# Fitting a helical minibinder to a sheet of mixed chemistry

A beta sheet is an awkward surface for a pair of helices to grip. This one, on a nuclear transport factor 2 family protein from Pseudonocardia, mixes hydrophobic side chains with histidines, arginines and acids. A binder has to cover the greasy parts without leaving the polar groups short of partners.

Target sequence: MTDIQAFADRYVAIWNEADPATRRAAVDELWAPDATEYTDTREHRGHAALRERVRSSHDELVADKGYRFHRDGPAHGHHGTVAFRAVMRPAAGGDVEWSALIVARLDDEGRIREDHQFALAP

Starting binder, 65 residues: SSEEDEEFLRQLRRRRESIRVLMEVARDMISDPDGPELDEEFYQALISAARQLQRYERMERRAQQ

Folding the sequences together gives this model.
């Protein structure tokens, strides 16, 4: 049984991880090899695409612009589905500038088969 | 063009998958008597996500008229 809160925190932490090798390894551990992530505008299938998708967002939003991601409130899980809210705000302090509902469907080993990021209106 | 048609089909698949997963969350977490107790902010986020998908669907139908 996957600890639901720990899973959600691991998911969010990948986006904040500055070390490229550590970040890539975390992607490979968290997502199943043939997993797909859906955002509002794109889909990314497989570890290579997921590594690049995570790298691109980390480099732009965390490394360049100084944001950090956090889980917002408790995560919920049932029957291999985990869902939670995530927020982005300046690391130096400030208001939430992006939020999403995250839904992940897990395989029997607790890795993501698919996840969805639904950007939320303010 | 063939590329525009393929992108349109990818967009339709993404929306269909998004609707499916929201329905599964509703079934597994809201409708299931063994489901978790949901906090209000999560519940409102789920409703907000569903309404955004519904709005996109209506906008696309009107744009195709």
């Amino acid at each position: 049984m996957t600890d639901i809160q720990a899973f959600a925190d691991r998911y969010v932490a990948i986006w904040n991880e500055a070390d490229p090798a550590t970040r890539r390894a975390a992607v490979d551990e968290l997502w199943a090899p043939d997993a797909t992530e859906y955002t509002d505008t794109r889909e990314h299938r497989g570890h290579a695409a997921l590594r690049e998708r995570v790298r691109s967002s980390h480099d732009e939003l965390v490394a360049d612009k100084g944001y950090r991601f956090h889980r917002d409130g408790p995560a919920h899980g049932h029957h291999g589905t985990v869902a939670f809210r995530a927020v982005m705000r300046p690391a130096a302090g400030g208001d939430v500038e992006w939020s999403a509902l995250i839904v992940a469907r897990l395989d029997d080993e607790g890795r993501i088969r698919e996840d969805h990021q639904f950007a939320l209106a303010p | 063009s063939s590329e525009e048609d393929e992108e349109f089909l990818r967009q339709l698949r993404r929306r269909r998958e998004s609707i499916r997963v929201l329905m599964e969350v509703a079934r597994d977490m809201i409708s299931d008597p063994d489901g978790p107790e949901l906090d209000e902010e999560f519940y409102q986020a789920l409703i907000s996500a569903a309404r955004q998908l519904q709005r996109y669907e209506r906008m696309e139908r009107r744009a195709q008229q």

Every structure and binding outcome here is a computer prediction, with no experimental measurement behind it. The binder meets the target through two helices and their connecting loop. Each step alters the parent sequence, meaning the best design up to that point.

## Around the target's Phe118

Step 1, L53Q, is predicted to improve binding. The binder's Leu53, in helix 2, only grazes the target's Phe118. Glutamine rests against that ring and also hydrogen bonds to the target's Asp40. A side chain with a polar tip plausibly suits this border between aromatic and acidic surface, and Gln53 joins the parent sequence.

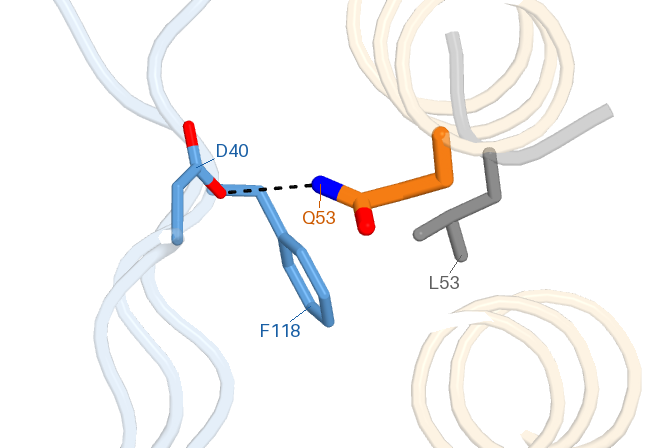
L53Q beside the target's Asp40 and Phe118, with the old side chain gray, the new one orange and target residues blue. Throughout, dashed lines are the polar contacts of just the one model drawn; the description keeps to bonds found in a majority of the models.

Step 2, L22Y+P36T, scores far below the parent sequence, which stays as it is. The binder's Leu22, in helix 1, had touched the target's Phe118, and its loop residue Pro36 the target's His78. The variant cannot be placed reliably, so there are no new contacts to explain the result.

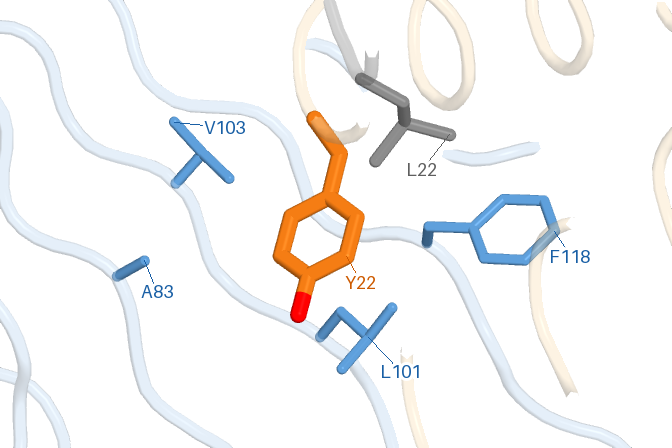
L22Y with the target's Ala83, Leu101, Val103 and Phe118.

With A49V+Y56R in step 3, the modelled interface improves, and both helix 2 changes are kept. Valine preserves alanine's contact with the target's Phe118 while offering more hydrophobic surface. Arg56 gives up tyrosine's hydrogen bond to the target's Asp40 and has no stable partner here, but the binder's Arg15 forms a salt bridge with that acid. Either change could be responsible.

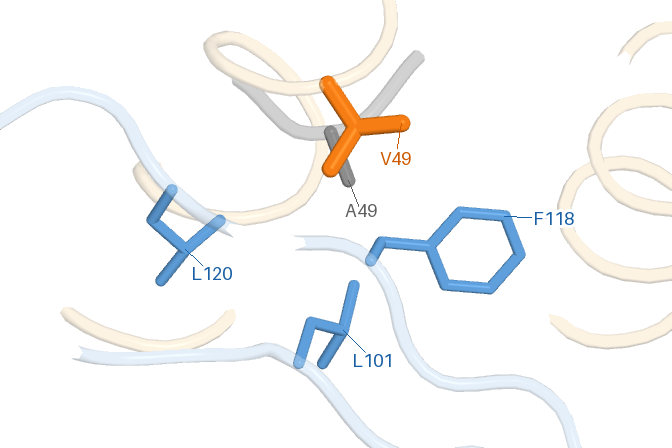
A49V with the target's Leu101, Phe118 and Leu120.

## Helix 1 along the sheet

Step 4, E17R+S18A, is predicted to bind more tightly and becomes the parent sequence. The binder's Glu17 had no consistent contact. Arginine reaches the target's Glu114 for a salt bridge, hydrogen bonds to its Tyr38 and lies against its His116. Ala18 loses serine's hydrogen bond to His116 but stays on the target's Phe118. Matching the acid with a positive charge is a likely benefit, though the two changes arrive together.

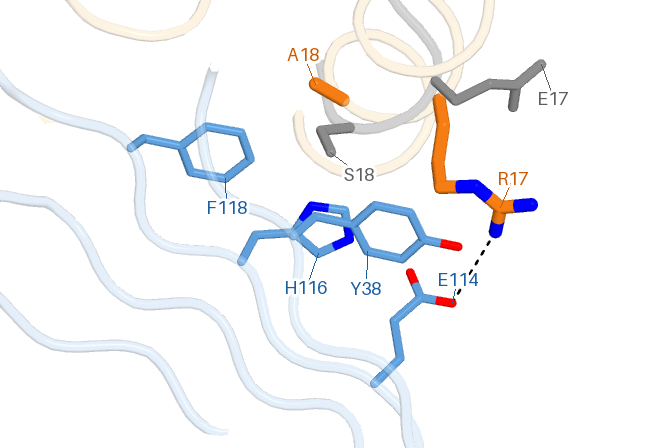
E17R+S18A among the target's Tyr38, Glu114, His116 and Phe118.

In step 5, R17E+V25I+L38I, the modelled interaction gets weaker, and the changes are dropped. Returning to glutamate removes the binder's bonds to the target's Tyr38 and Glu114. The binder shifts: Ile25 meets the target's His76 and His78 where valine met Val103, and Ile38 in the loop loses leucine's contact with His76. The result fits a preference for arginine at position 17 without isolating it.

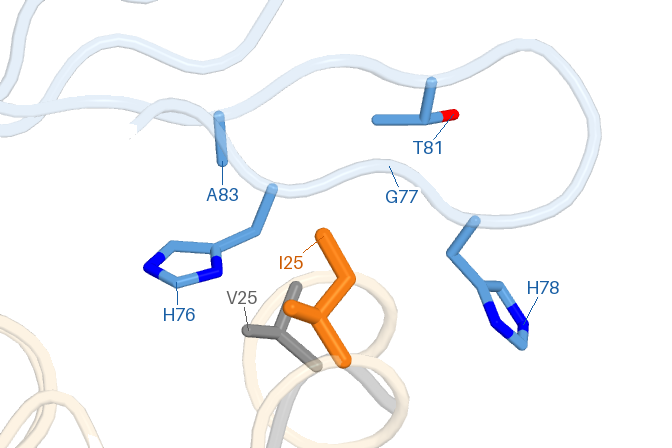
V25I near the target's His76, His78 and Thr81, with the old binder superimposed on the new pose.

Step 6, R14M+E41A, scores level with the parent sequence and is not adopted. Met14 still lies along the target's Thr41 and Arg42, but lacks arginine's hydrogen bond to the Thr41 backbone and salt bridge to Glu43. In helix 2, Ala41 touches the target's Arg85 as glutamate did. New backbone hydrogen bonds from the binder's Gln11 and Arg15 may compensate, or a long, flexible chain may be most of what position 14 needs.

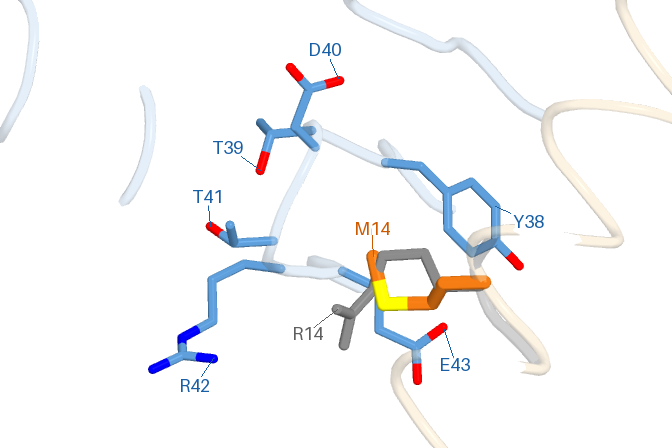
R14M beside the target's Thr41, Arg42 and Glu43.

Step 7, R14Y+L38A, is predicted to impair binding severely and is discarded. Tyr14 meets the target's Tyr38, abandoning arginine's contacts with Thr41, Arg42 and Glu43. The binder's Ala38 no longer reaches the target's His76, and its Asp28 lets go of the target's His79. Losses at both ends of the site may explain the size of the drop.

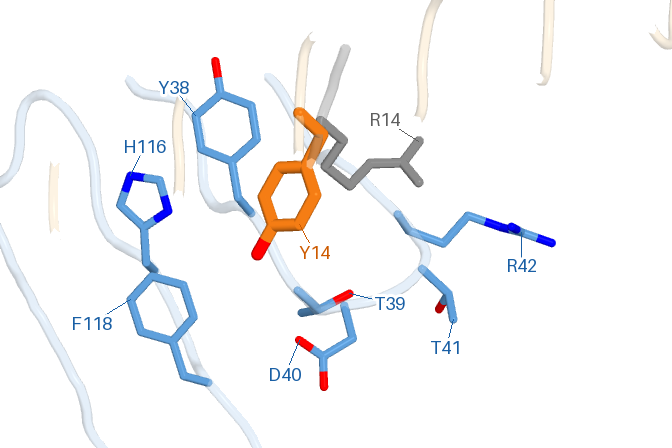
R14Y with the target's Tyr38, Thr41 and Arg42.

For step 8, R15Y+V21L, the modelled interface deteriorates, so the parent sequence stands. Tyr15 merely brushes the target's Asp40, where arginine formed a salt bridge, and the binder's Gln53 loses its hydrogen bond to the same acid. Leu21 spreads beyond valine's contact with the target's His116 to Val103, Arg105 and Phe118. The wider coverage apparently cannot offset the losses around Asp40.

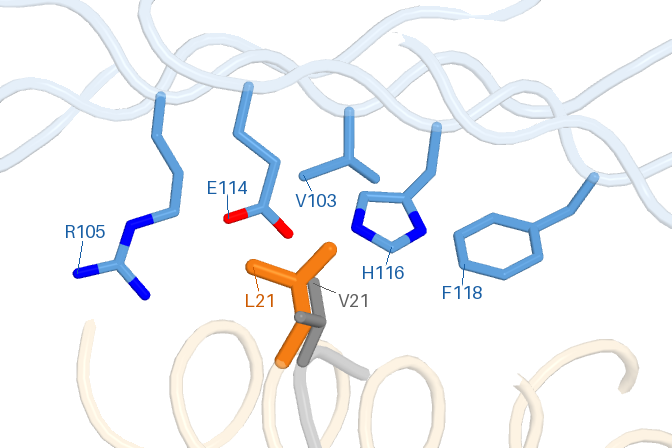
V21L over the target's Val103, Arg105, His116 and Phe118.

Step 9, V21L+E24Y+A26I, scores above the parent sequence, and all three changes carry forward. Leu21 again extends from the target's His116 to Val103 and Arg105, now with the binder's Arg15 intact. Tyr24 trades glutamate's salt bridge with Arg105 for glancing contacts, while position 26 has no regular target partner before or after. The binder's Asp28 gains hydrogen bonds to the target's His78. Better filling by leucine is a reasonable explanation, but it is not tested alone.

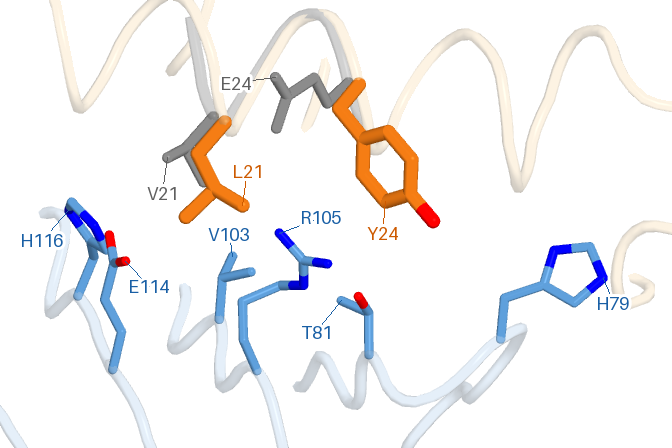
V21L+E24Y with the target's His79, Thr81, Val103, Arg105 and His116.

Step 10, A18V+D34Y+E37D, is predicted to bind much more weakly and is set aside. Val18 adds the target's His116 to alanine's contact with Phe118, yet the binder's Arg14 comes away from the target's Thr41 and Arg42. A branched side chain may prop helix 1 off the sheet. The loop suffers too: Tyr34 loses the backbone hydrogen bond to the target's His78, and Asp37 loses glutamate's faint contact with His76.

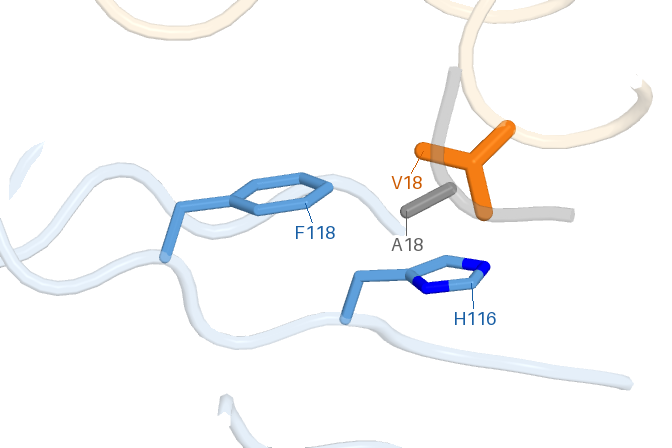
A18V against the target's His116 and Phe118.

With S2E+R15Y in step 11, the modelled interaction gets much weaker, and neither change is kept. The binder's position 2 has no lasting target contact in either form. Tyr15 sits on the target's Phe118 in place of arginine's pairing with Asp40, and the binder's Gln11 and Arg14 lose their hydrogen bonds to that target loop's backbone. Together with step 8, this suggests that Arg15 helps hold the early part of helix 1 in place.

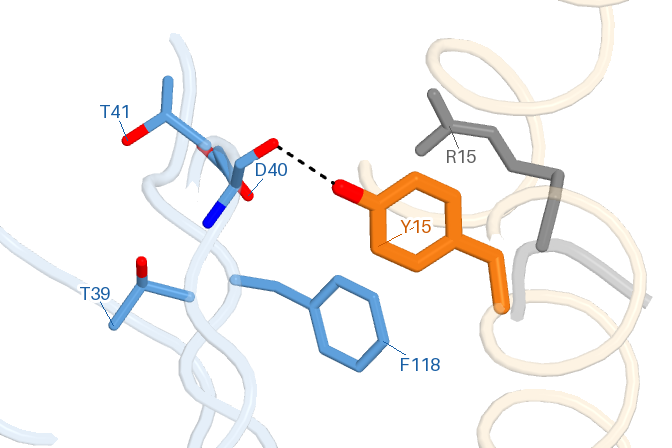
R15Y near the target's Asp40, Thr41 and Phe118, with the old binder overlaid on the new pose.

## From the middle of helix 1 to the histidines

Step 12, A18Q+L22Y+D28N, falls far below the parent sequence in score and is dropped. Gln18 keeps alanine's contact with the target's Phe118, but Tyr22 loses leucine's. Asn28 retains the backbone hydrogen bond to the target's His78 while giving up aspartate's side-chain bonds to His78 and His79. The salt bridges from the binder's Arg14 and Arg15 also vanish, perhaps because the larger residues disturb the seating of helix 1.

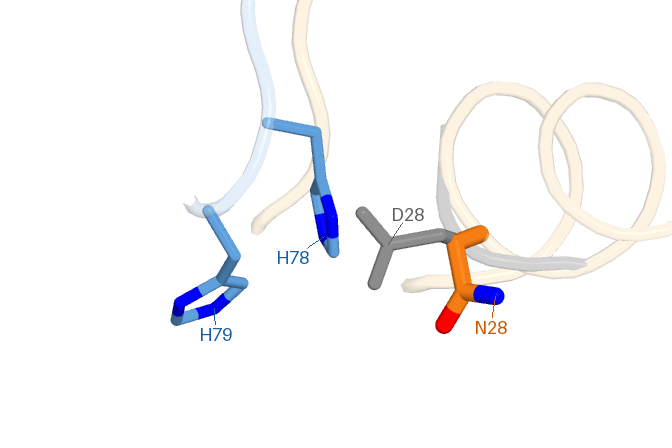
D28N beside the target's His78 and His79.

Step 13, L22Y+E37A, is predicted to impair binding greatly, leaving the parent sequence unchanged. Locally little differs: Tyr22 touches the target's Phe118 as leucine did, and Ala37 skims its His76 as glutamate did. Farther away, the binder's Gln11 and Arg15 lose their bonds to the target's Asp40. Tyr22 has now appeared in three large drops with different companions, which suggests that its bulk or hydroxyl fits poorly here.

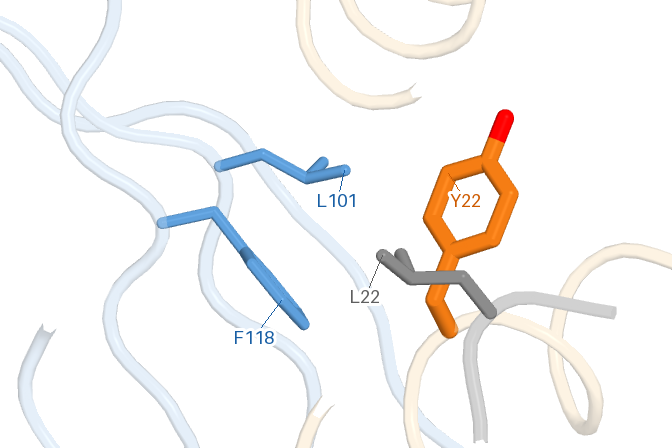
L22Y with the target's Leu101 and Phe118.

## The polar contacts at either end of the site

In step 14, R14Y+R17A, the modelled interface deteriorates, and both arginines are retained. Tyr14 lies broadly against the target's Tyr38 and Asp40 through Glu43, but without arginine's hydrogen bond or salt bridge. Ala17 still touches Tyr38 but loses the bonds to it and to the target's Glu114. The binder's Arg13 and Arg20 take over the salt bridges to Glu43 and Glu114, apparently without making up the loss.

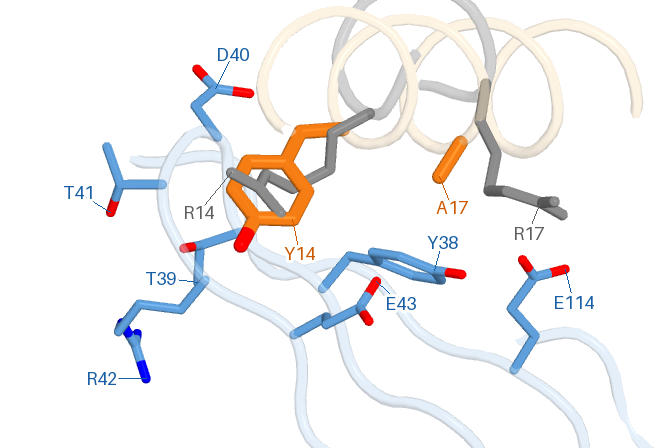
R14Y+R17A with the target's Tyr38, Thr41, Arg42, Glu43 and Glu114.

Step 15, Y24D+A63R, leaves predicted binding about the same and is not carried forward. Asp24 replaces tyrosine's light contacts with a salt bridge to the target's Arg105, while the binder's Asp28 loses its hold on the target's His78. Position 63, late in helix 2, engages the target in neither form. The gain and loss may simply cancel.

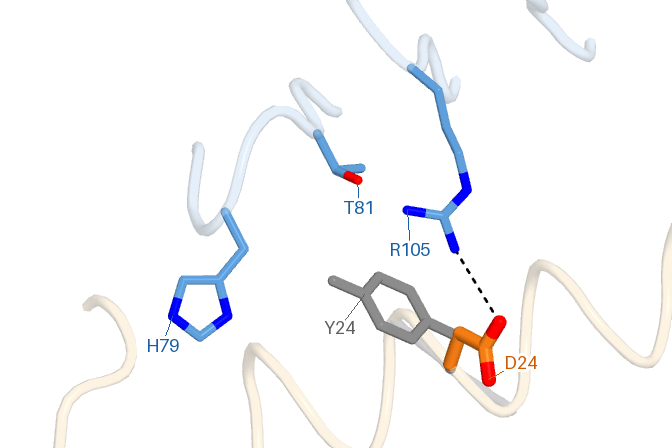
Y24D near the target's His79, Thr81 and Arg105.

Step 16, D28N+G35N+L38I, is predicted to bind more weakly and is discarded. Asn28 still touches the target's His78 but loses aspartate's hydrogen bonds to it and to His79. In the binder's loop, Asn35 loses glycine's slight contact with His78, and Ile38 again misses the target's His76. As in step 12, a neutral amide seems a poorer partner for these histidines than a carboxylate, though the loop changes may contribute.

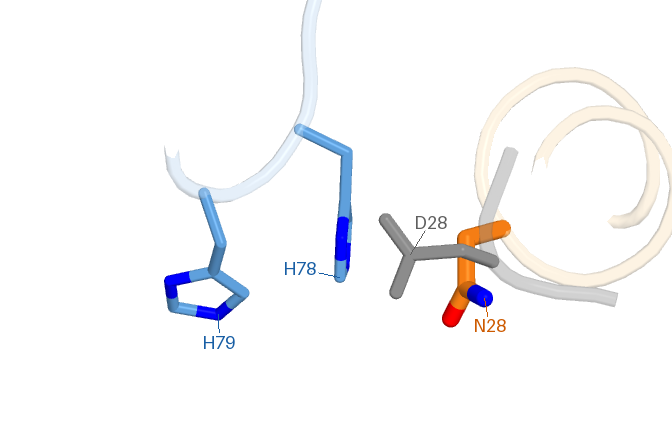
D28N with the target's His78 and His79.

## The hydrophobic faces of the helices

Step 17, F42I+Q53F, scores below the parent sequence, and neither helix 2 change survives. Ile42 keeps phenylalanine's contacts with the target's Ala83 and Phe84 and adds Arg85, but no longer reaches His76 or Leu101. Phe53 meets the target's Phe118 just as glutamine did, gaining no new partner. The smaller side chain at position 42 may leave its patch underfilled.

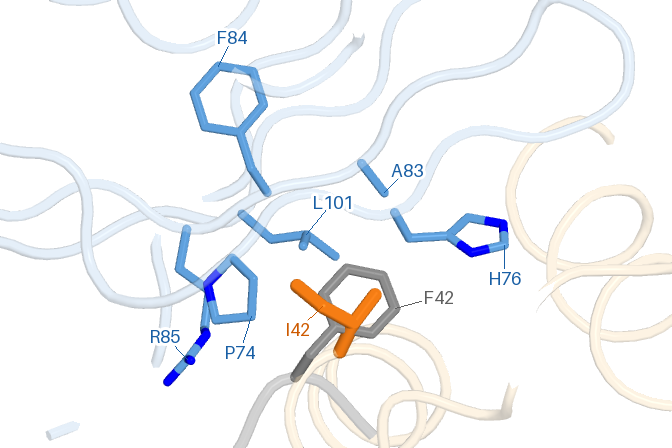
F42I among the target's His76, Ala83, Phe84, Arg85 and Leu101.

With L21F+L22A in step 18, the modelled interaction becomes far weaker, and the parent sequence stays. Phe21 keeps only the target's Arg105, losing leucine's contacts with Val103 and His116. Ala22 touches the target's His116 as well as Phe118, while the binder's Arg14 loses its hydrogen bond to the target's Thr41. Moving bulk from one position to the next probably reseats helix 1.

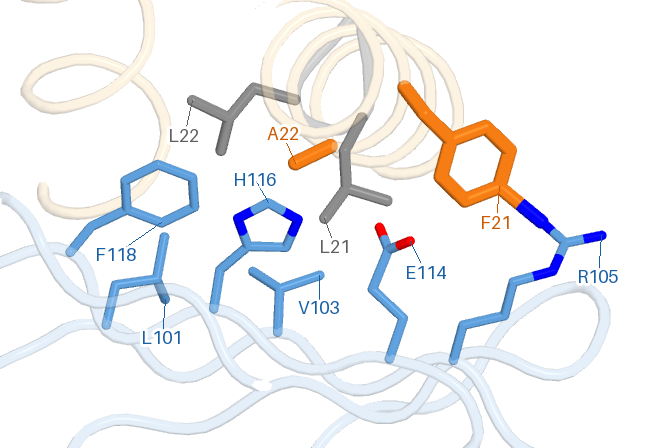
L21F+L22A with the target's Val103, Arg105, His116 and Phe118.

## What this target asks of a binder

The best design overall comes from step 9 and carries E17R+S18A+V21L+E24Y+A26I+A49V+L53Q+Y56R. It scores far above the start, and its interface is predicted with confidence.

Final binder: SSEEDEEFLRQLRRRRRAIRLLMYVIRDMISDPDGPELDEEFYQALISVARQQQRRERMERRAQQ

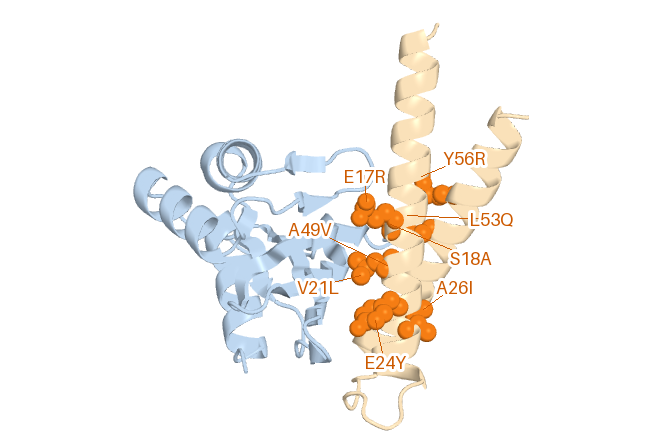
The final complex, with the target pale blue, the binder pale orange and side chains that differ from the start as orange spheres.

The predictions favor modestly sized hydrophobic residues over the target's Leu101, Val103 and Phe118: the binder's Ala18, Leu21, Leu22 and Val49. Its larger Phe42 spans the target's His76 to Leu101, and Gln53 suits the edge of Phe118.

Around this center, the models prefer complementary polar groups. The binder's Arg17 pairs with the target's Glu114, and its Arg15 and, in the final model, Arg56 pair with Asp40. Position 14 seems to want a long, flexible chain, either arginine or methionine. At the other end, the binder's Asp28 bonds to the target's His78 and His79, its Leu38 covers His76, and its Asp39, never varied, pairs with Arg85. Position 24 appears more forgiving.

The predictions argue against tyrosine at binder positions 14, 15 and 22, phenylalanine at 21, larger residues at 18, asparagine at 28, and isoleucine or alanine at 38. These changes all came with companions, so the warnings are firmest where a pattern repeats, above all for Tyr22.